Editing a nanobody against H/ACA ribonucleoprotein complex subunit 2

The target is H/ACA ribonucleoprotein complex subunit 2: MSQEAVNPKAYPLADAQLAQSIQELINQAANYKQLKKGANEATKTLNRGIAEFVVMAADAEPLEILLHLPLLAEDKNVPYVFVPSMQALGRACGVTRPVIACSVTSNEGSNLKDPINKLKIAIEKLLI

The starting nanobody, numbered sequentially rather than by an antibody scheme: EVQLVESGGGLVQAGGSLRLSCVASGIEASTDLMAWYRQPPGNERDWVATIVRSRTLYADSVKGRFTVSRDNAKNTLYLQMNSLEPEDTATYYCWDILNGIWGQGTLVTVSS

Structure prediction before any mutation:
């Protein structure tokens, strides 16, 4: 198992169980076209007010390219969380490349509304 | 389209100060989501500072010496650099985070 320290600026960090639940929902969101991949796309969703929550990878290098996302999410009152691995996040997003950030987006007609709200509550508990 | 123009670079002795400017122009220009980066000669770009509306983050190497400010009326972002050291020698760029636009850069040379 890796002994590398997680960057302390990657706060809050989901534990393994929550990270798995987040990644499962991200895969569903990709199938329902409720997912935007990439730091630039996540930034746009926050500015446009369509982001339900934002997920970032704690092993992104350099991490500083993501650090505006927590600030912007707080400004917009949107939950945000780090997961440990950009490789695992990429797989959850349905791509073969690493993904360092993504955003789950709103859709009024979606069957994902309840699962999204459940995860938002779990993420919000980490931010307290 | 958004354009960024940096200025204020030059030659300064160690211990000195400079103020860099980054003027954002264009219909959707804004200084709400901006960053400063620098590229030392022969090296990759390094992050210096990020501003998100009223909040600012700094790289540890410049914290306490560099201050970011902005003038929204002029769509201008500033970088005040104090207590300059030769290691601060670099081309300094501003970056518009939302639009993904870089400026052309302004060279700062700090001599000992």
């Amino acid at each position: 198992m890796s002994q590398e320290a997680v960057n302390p600026k990657a706060y809050p960090l989901a534990d393994a169980q929550l990270a798995q639940s987040i990644q499962e929902l991200i895969n569903q969101a990709a199938n329902y076209k409720q997912l935007k991949k990439g730091a630039n796309e996540a930034t746009k969703t926050l500015n446009r007010g369509i982001a339900e929550f934002v997920v970032m990878a704690a092993d992104a290098e350099p991490l500083e390219i993501l650090l505006h996302l927590p600030l912007l999410a707080e400004d917009k009152n949107v939950p945000y969380v780090f997961v440990p691995s950009m490789q695992a996040l990429g797989r959850a997003c349905g791509v073969t490349r690493p993904v360092i950030a993504c955003s789950v987006t709103s859709n009024e007609g979606s069957n994902l509304k309840d699962p999204i709200n459940k995860l938002k509550i779990a993420i919000e508990k980490l931010l307290i | 389209e958004v354009q960024l123009v940096e200025s204020g670079g030059g030659l300064v002795q160690a211990g000195g100060s400079l103020r860099l400017s980054c003027v954002a122009s264009g219909i959707e220009a804004s200084t709400d989501l901006m960053a400063w980066y620098r590229q030392p000669p022969g090296n990759e770009r390094d992050w210096v500072a990020t501003i998100v509306r009223s909040r600012t983050l700094y790289a540890d190497s410049v914290k306490g010496r560099f201050t970011v400010s902005r003038d929204n009326a002029k769509n201008t972002l500033y970088l005040q650099m104090n207590s300059l050291e030769p290691e601060d020698t670099a081309t300094y760029y501003c970056w518009d985070i939302l639009n993904g636009i870089w400026g052309q850069g302004t060279l700062v040379t700090v001599s000992s």

All structures and outcomes here are computed predictions about the binding interface, not measurements.

Step 1. Q: The edits L33I, L57V, I97N and L98D replace binder residues that touch target Leu72, Leu71, His68 and Thr43, respectively. Does the variant gain or lose affinity? A: It is predicted to lose a great deal, and no reliable bound arrangement emerges. Putting polar groups at two hydrophobic CDR3 contacts may contribute, but the four edits cannot be separated.

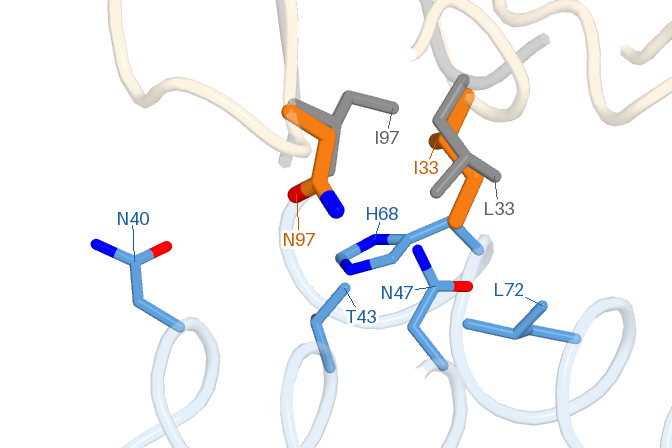
I97N and L33I, with old side chains gray, new ones orange, and target residues including Thr43, His68 and Leu72 blue. Here and below, any dashes link polar atoms that lie close in one sampled model; the text follows the consensus of the predictions, so the two can differ.

Step 2. Q: Binder Val52 in CDR2 rests against target His68, Leu71 and Leu72, while binder Leu57, Ile97 and Leu98 meet target Leu71, His68 and Thr43. Is binding enhanced by V52I, L57I, I97V and L98K? A: No, predicted binding is greatly diminished, and the nanobody's placement becomes uncertain. Three edits stay hydrophobic, so altered shape, the new charge or both could be responsible.

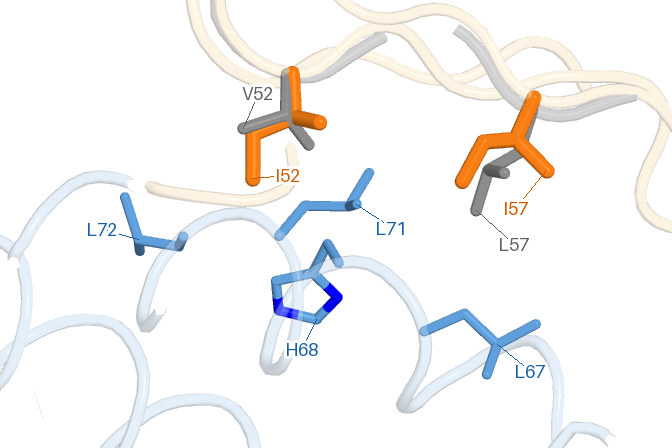
V52I and L57I beside target Leu67, His68, Leu71 and Leu72.

Step 3. Q: T50N, V52N and L57A alter the CDR2 residues covering target His68, Leu71 and Leu72, and L98V alters the CDR3 contact with target Thr43. Might this variant bind more poorly? A: Yes, much poorer binding is expected, with no convincing complex. Polar or shorter side chains probably cover this largely hydrophobic patch less well.

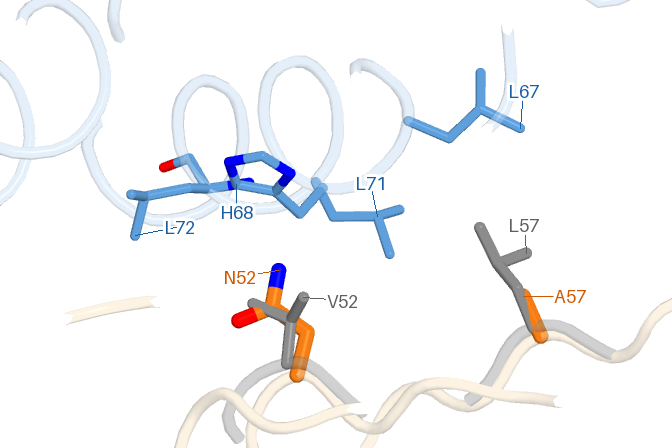
V52N and L57A with target Leu67, His68, Leu71 and Leu72.

Step 4. Q: Binder Gly100 in CDR3 has no consistent contact with the target. Does G100R render the binder less effective? A: No, it is predicted to be about equally effective, so the edit is not kept. The nanobody sits differently, but the arginine finds no lasting partner either, which may be why it adds nothing.

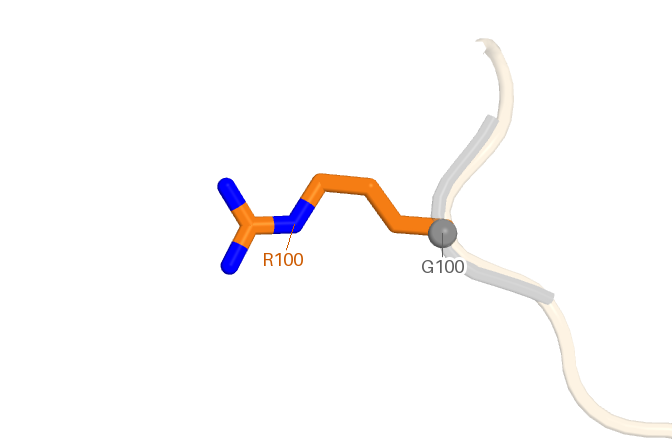
G100R, with no target residue near enough to be drawn.

Step 5. Q: Binder Leu33 and Val52 both touch target Leu72. Binder Arg53 forms a salt bridge with target Asp75, and binder Arg55 forms one with target Glu74 while hydrogen bonding to the target's Leu71 backbone. How do L33F, V52A, R53I and R55H alter the interaction? A: The modelled interaction is sharply diminished, leaving no dependable binding geometry. Removing both arginines while resizing two hydrophobic contacts may be too much at once.

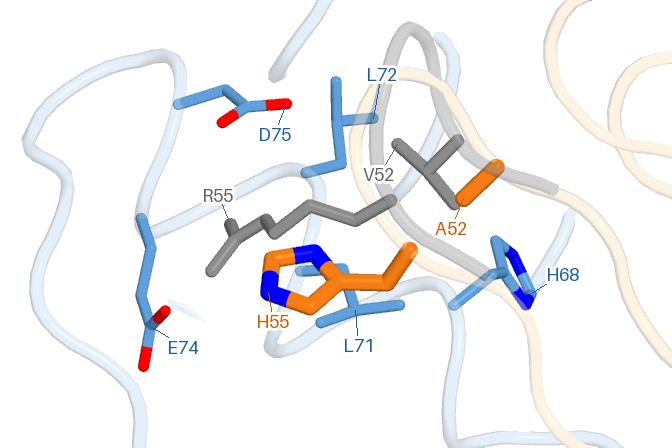
R55H and V52A near target His68, Leu71, Leu72, Glu74 and Asp75.

Step 6. Q: V52M changes only the binder valine lying against target His68, Leu71 and Leu72. Does binding get worse or better? A: Far worse, the prediction says, with no credible fit to the target. This spot on the helix probably suits a compact, branched side chain and lacks room for a long methionine.

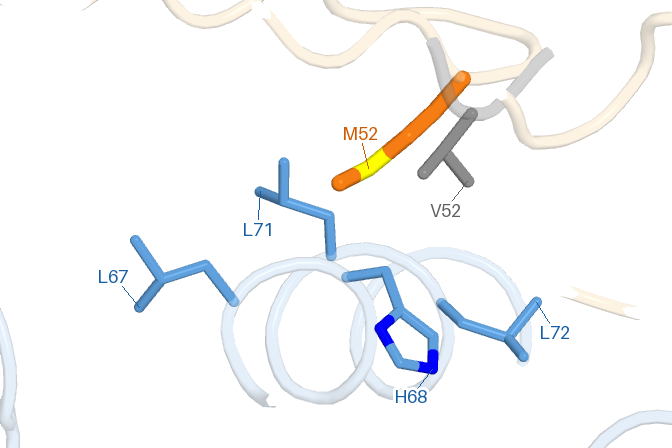
V52M beside target Leu67, His68, Leu71 and Leu72.

Step 7. Q: E28G and T31V change CDR1 residues with no regular target contact, while L33I and T50V change those touching target Leu72 and His68, respectively. Does the variant gain or lose affinity? A: It gains substantially in predicted affinity, and all four edits carry forward as the best design so far. Binder Ile33 meets target His68, and binder Val50 meets target Leu67 and His68. Binder Leu57 shifts from target Leu71 to Leu67, and binder Arg55 adds contact with target Asp75. Better hydrophobic packing is a plausible cause, though this step cannot credit any one edit.

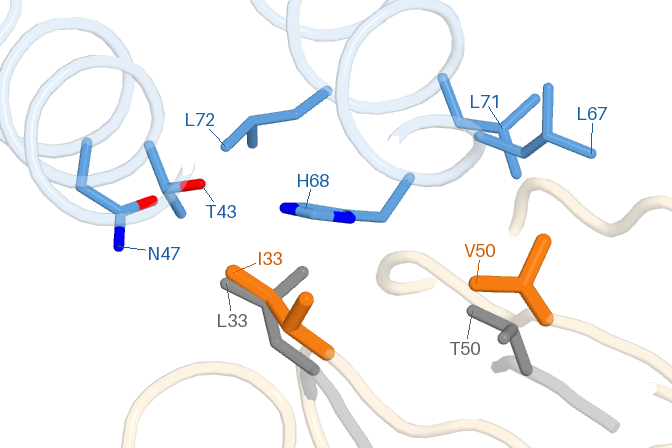
L33I and T50V among target Leu67, His68, Leu71 and Leu72.

Step 8. Q: Binder Leu57 in CDR2 now leans on target Leu67. Is binding enhanced by L57V? A: No, computed binding falls steeply, and the nanobody cannot be placed with confidence. Valine is also hydrophobic but shorter, so it may fail to reach the target leucine.

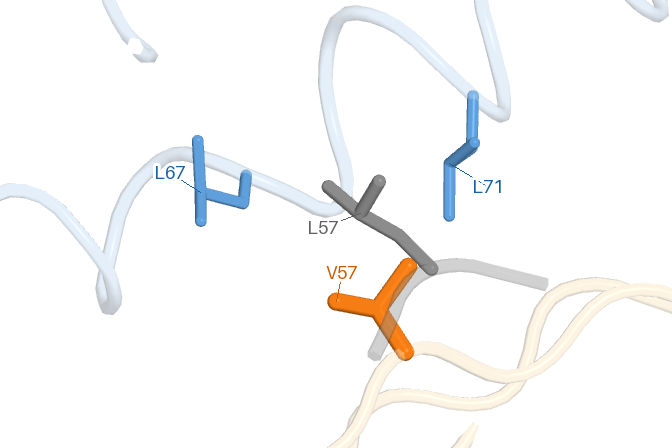
L57V next to target Leu67 and Leu71.

Step 9. Q: Binder Arg53 in CDR2 pairs with target Asp75 but also lies near the positive charge of target Lys76. Might R53K bind more poorly? A: No, binding is expected to be similar, and the edit is dropped. The lysine lies against target Asp75 and retains both the salt bridge and the like-charged neighbour, which may explain the tie. Elsewhere, binder Leu57 returns from target Leu67 to Leu71, and binder Ile33 and Leu98 lose touch with target His68 and Thr43.

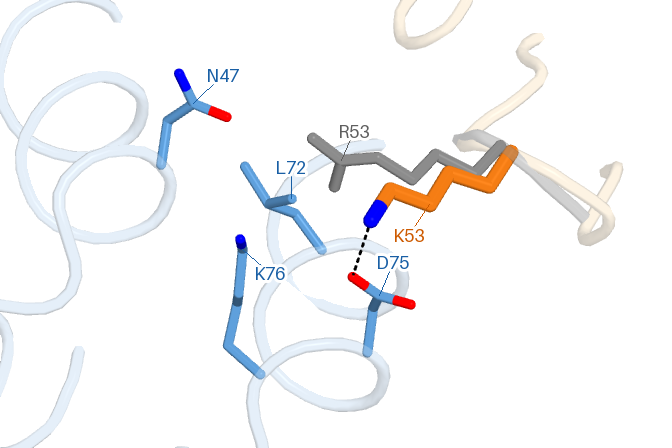
R53K with target Asn47, Leu72, Asp75 and Lys76.

Step 10. Q: R53Y puts a neutral aromatic ring in place of that same arginine beside target Asp75 and Lys76. Does it render the binder less effective? A: No, it is predicted to be more effective, and R53Y joins the best design so far. The tyrosine rests against target Asp75 without a salt bridge. Relief from repulsion by target Lys76, which neither arginine nor lysine offers, may outweigh the lost charge pair.

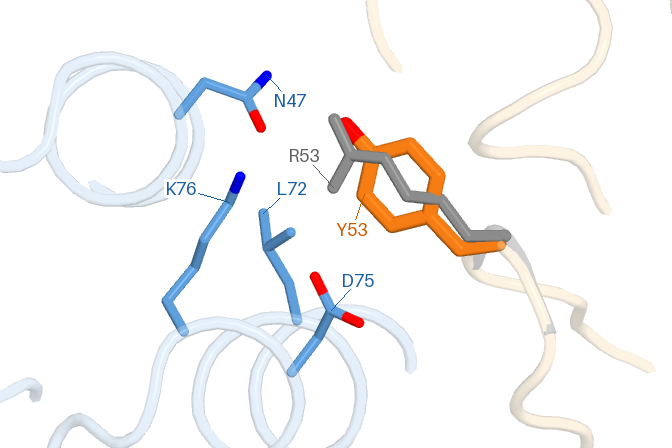
R53Y with target Asn47, Leu72, Asp75 and Lys76.

Step 11. Q: In the best design so far, binder Ile33 in CDR1 contacts target Leu72. How does I33L, a return to the starting residue, alter the interaction? A: The predicted interaction is greatly diminished. The leucine only grazes target Leu72, and binder Arg55 loses its contact with target Asp75. Since the two side chains are isomers, the preference probably comes from shape, with isoleucine branching closer to the backbone.

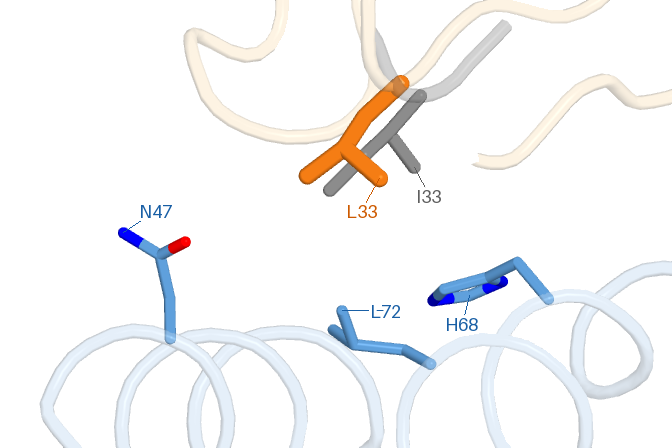
I33L near target Asn47, His68 and Leu72.

Step 12. Q: Binder Leu57 still touches target Leu67. With binder Tyr53 now present, does binding get worse or better with L57V? A: Worse, according to the prediction. The valine contacts target Leu71 instead of Leu67, which supports the idea that leucine's extra reach matters.

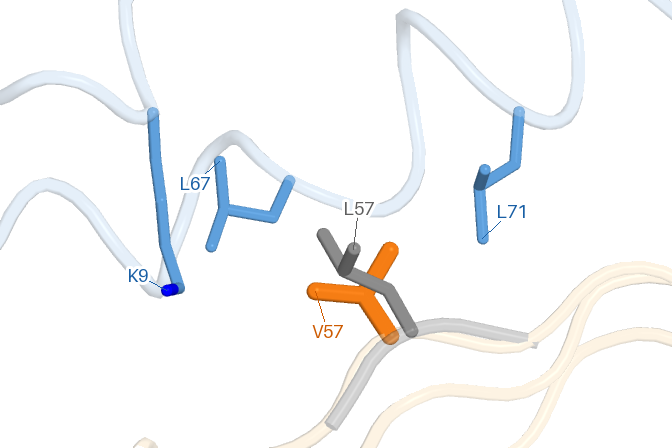
L57V with target Lys9, Leu67 and Leu71.

Step 13. Q: V52T, Y53W, R55K and L57M change four CDR2 residues that together cover target Leu67, His68, Leu71, Leu72, Glu74 and Asp75. Does the variant gain or lose affinity? A: It loses heavily in predicted affinity, and no trustworthy complex forms. Each replacement resembles the original in shape or chemistry, so the loop may need a closer fit than such resemblance provides.

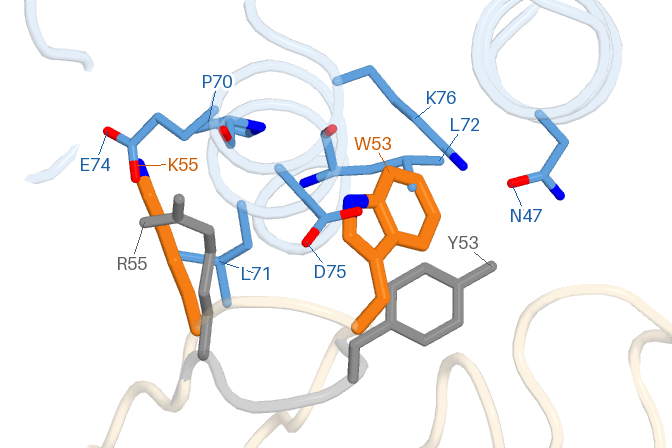
R55K and Y53W near target Leu71, Glu74, Asp75 and Lys76.

Step 14. Q: Binder Ile33 and Val52 share target Leu72, binder Arg55 pairs with target Glu74, and binder Thr56 just brushes target Leu71. Is binding enhanced by I33V, V52E, R55K and T56F? A: No, modelled binding is much weaker, with no clear docking position. A negative charge against the target's leucines at binder position 52 is one suspect, though it is not tested alone.

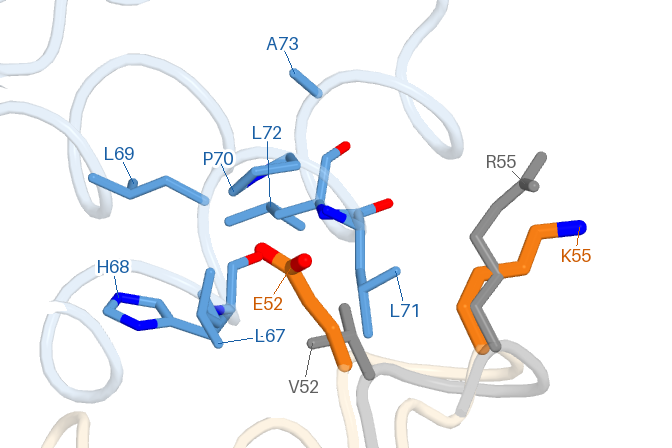
V52E and R55K beside target His68, Leu71 and Leu72.

Step 15. Q: Binder Val50 in CDR2 sits against target His68. Might V50T, which restores the starting threonine, bind more poorly? A: Yes, poorer binding is expected. The threonine touches both target His68 and Leu71, so lost contact does not explain the result. Swapping a methyl for a hydroxyl may place a polar group in unfavourably greasy surroundings.

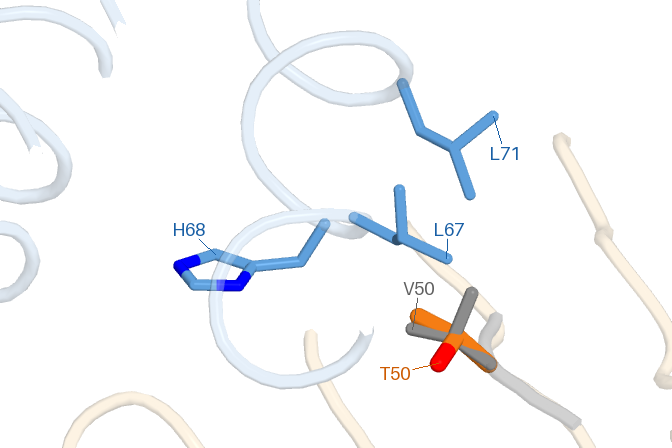
V50T with target Leu67, His68 and Leu71.

Step 16. Q: Binder Val50 and Ile97 contact target His68, binder Leu98 meets target Thr43, and binder Tyr58 skims target Lys9. Do V50Y, Y58E, I97T and L98S render the binder less effective? A: Yes, far less effective in the prediction, which settles on no reliable complex. Crowding at position 50 and a more polar CDR3 could both contribute.

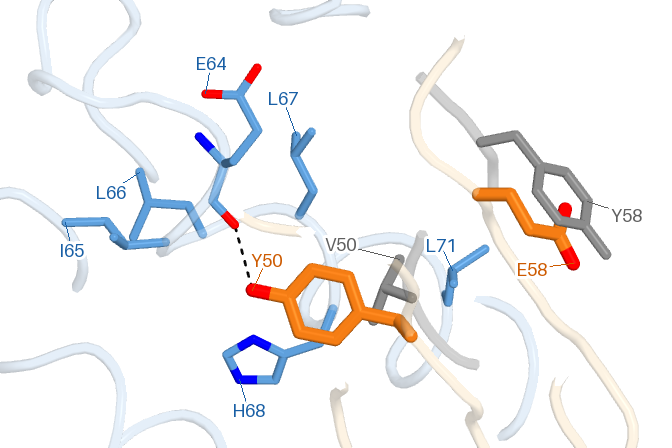
V50Y and Y58E near target Glu64, Leu67, His68 and Leu71.

Step 17. Q: S30N and S54D change binder serines with no stable target contact, while V50T and L57A change the residues touching target His68 and Leu67. How do they alter the interaction? A: The computed interaction is diminished. Binder Thr50 meets target His68 and Leu71, binder Ala57 scarcely reaches target Leu71, and the other two still lack partners. The loss is consistent with the earlier single edits at positions 50 and 57.

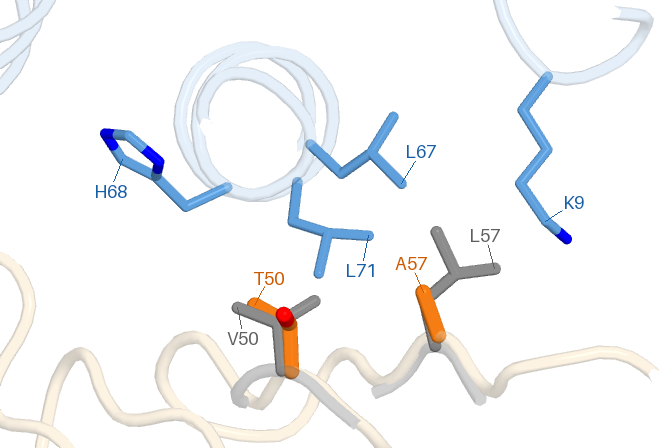
V50T and L57A with target Lys9, Leu67, His68 and Leu71.

Step 18. Q: Binder Ile33 and Leu57 lie against target Leu72 and Leu67, while binder Thr56 and Tyr58 lightly touch target Leu71 and Lys9. Does binding get worse or better with I33P, T56I, L57P and Y58F? A: Much worse binding is predicted, with the nanobody's position left unresolved. The prolines replace two useful side chains and may also distort the backbone.

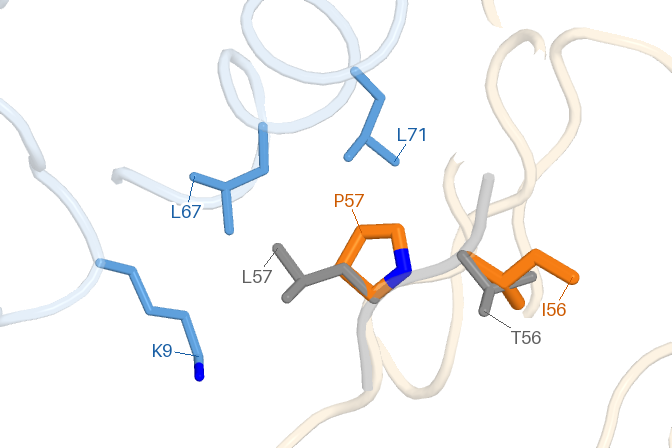
L57P and T56I beside target Lys9, Leu67 and Leu71.

The best design overall comes from step 10 and carries E28G, T31V, L33I, T50V and R53Y. It is predicted to bind far better than the start, with moderate confidence in the modelled interface.

Its sequence is: EVQLVESGGGLVQAGGSLRLSCVASGIGASVDIMAWYRQPPGNERDWVAVIVYSRTLYADSVKGRFTVSRDNAKNTLYLQMNSLEPEDTATYYCWDILNGIWGQGTLVTVSS

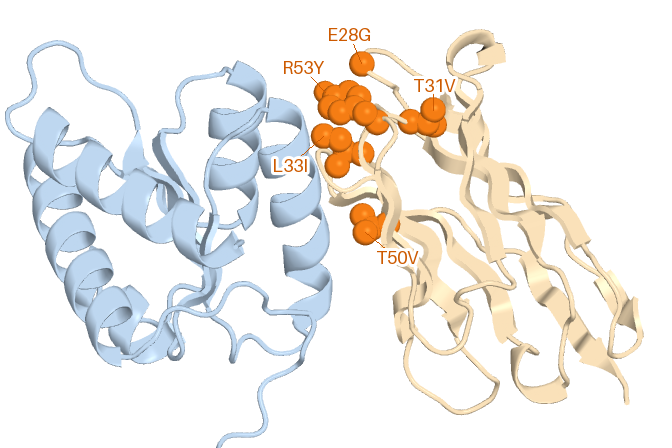
The final complex, with the target pale blue, the binder pale orange and side chains that differ from the start as orange spheres.

The predictions favor a closely fitted hydrophobic surface over the target's helical patch of Leu67, His68, Leu71 and Leu72. On the binder, single edits support isoleucine over leucine at 33, valine over threonine at 50, valine over methionine at 52, and leucine over valine at 57. At binder position 53, beside target Asp75 and Lys76, they favor neutral tyrosine over a positive side chain, even at the cost of a salt bridge.

The rest of the modelled interface is less well tested. Binder Arg55 forms a salt bridge and a backbone hydrogen bond with target Glu74, and binder Ile97 and Leu98 cover target His68 and Thr43. These three change only in groups of edits, all of which fare far worse. In the unedited framework, binder Trp47 lies against target Lys9, Glu64 and Leu67, and binder Asp60 pairs with target Lys9.

The predictions argue against adding polar groups over the hydrophobic patch, lengthening binder residue 52 or shortening residue 57. They also favor testing even conservative swaps one at a time, since moving a single methyl group can greatly change predicted binding.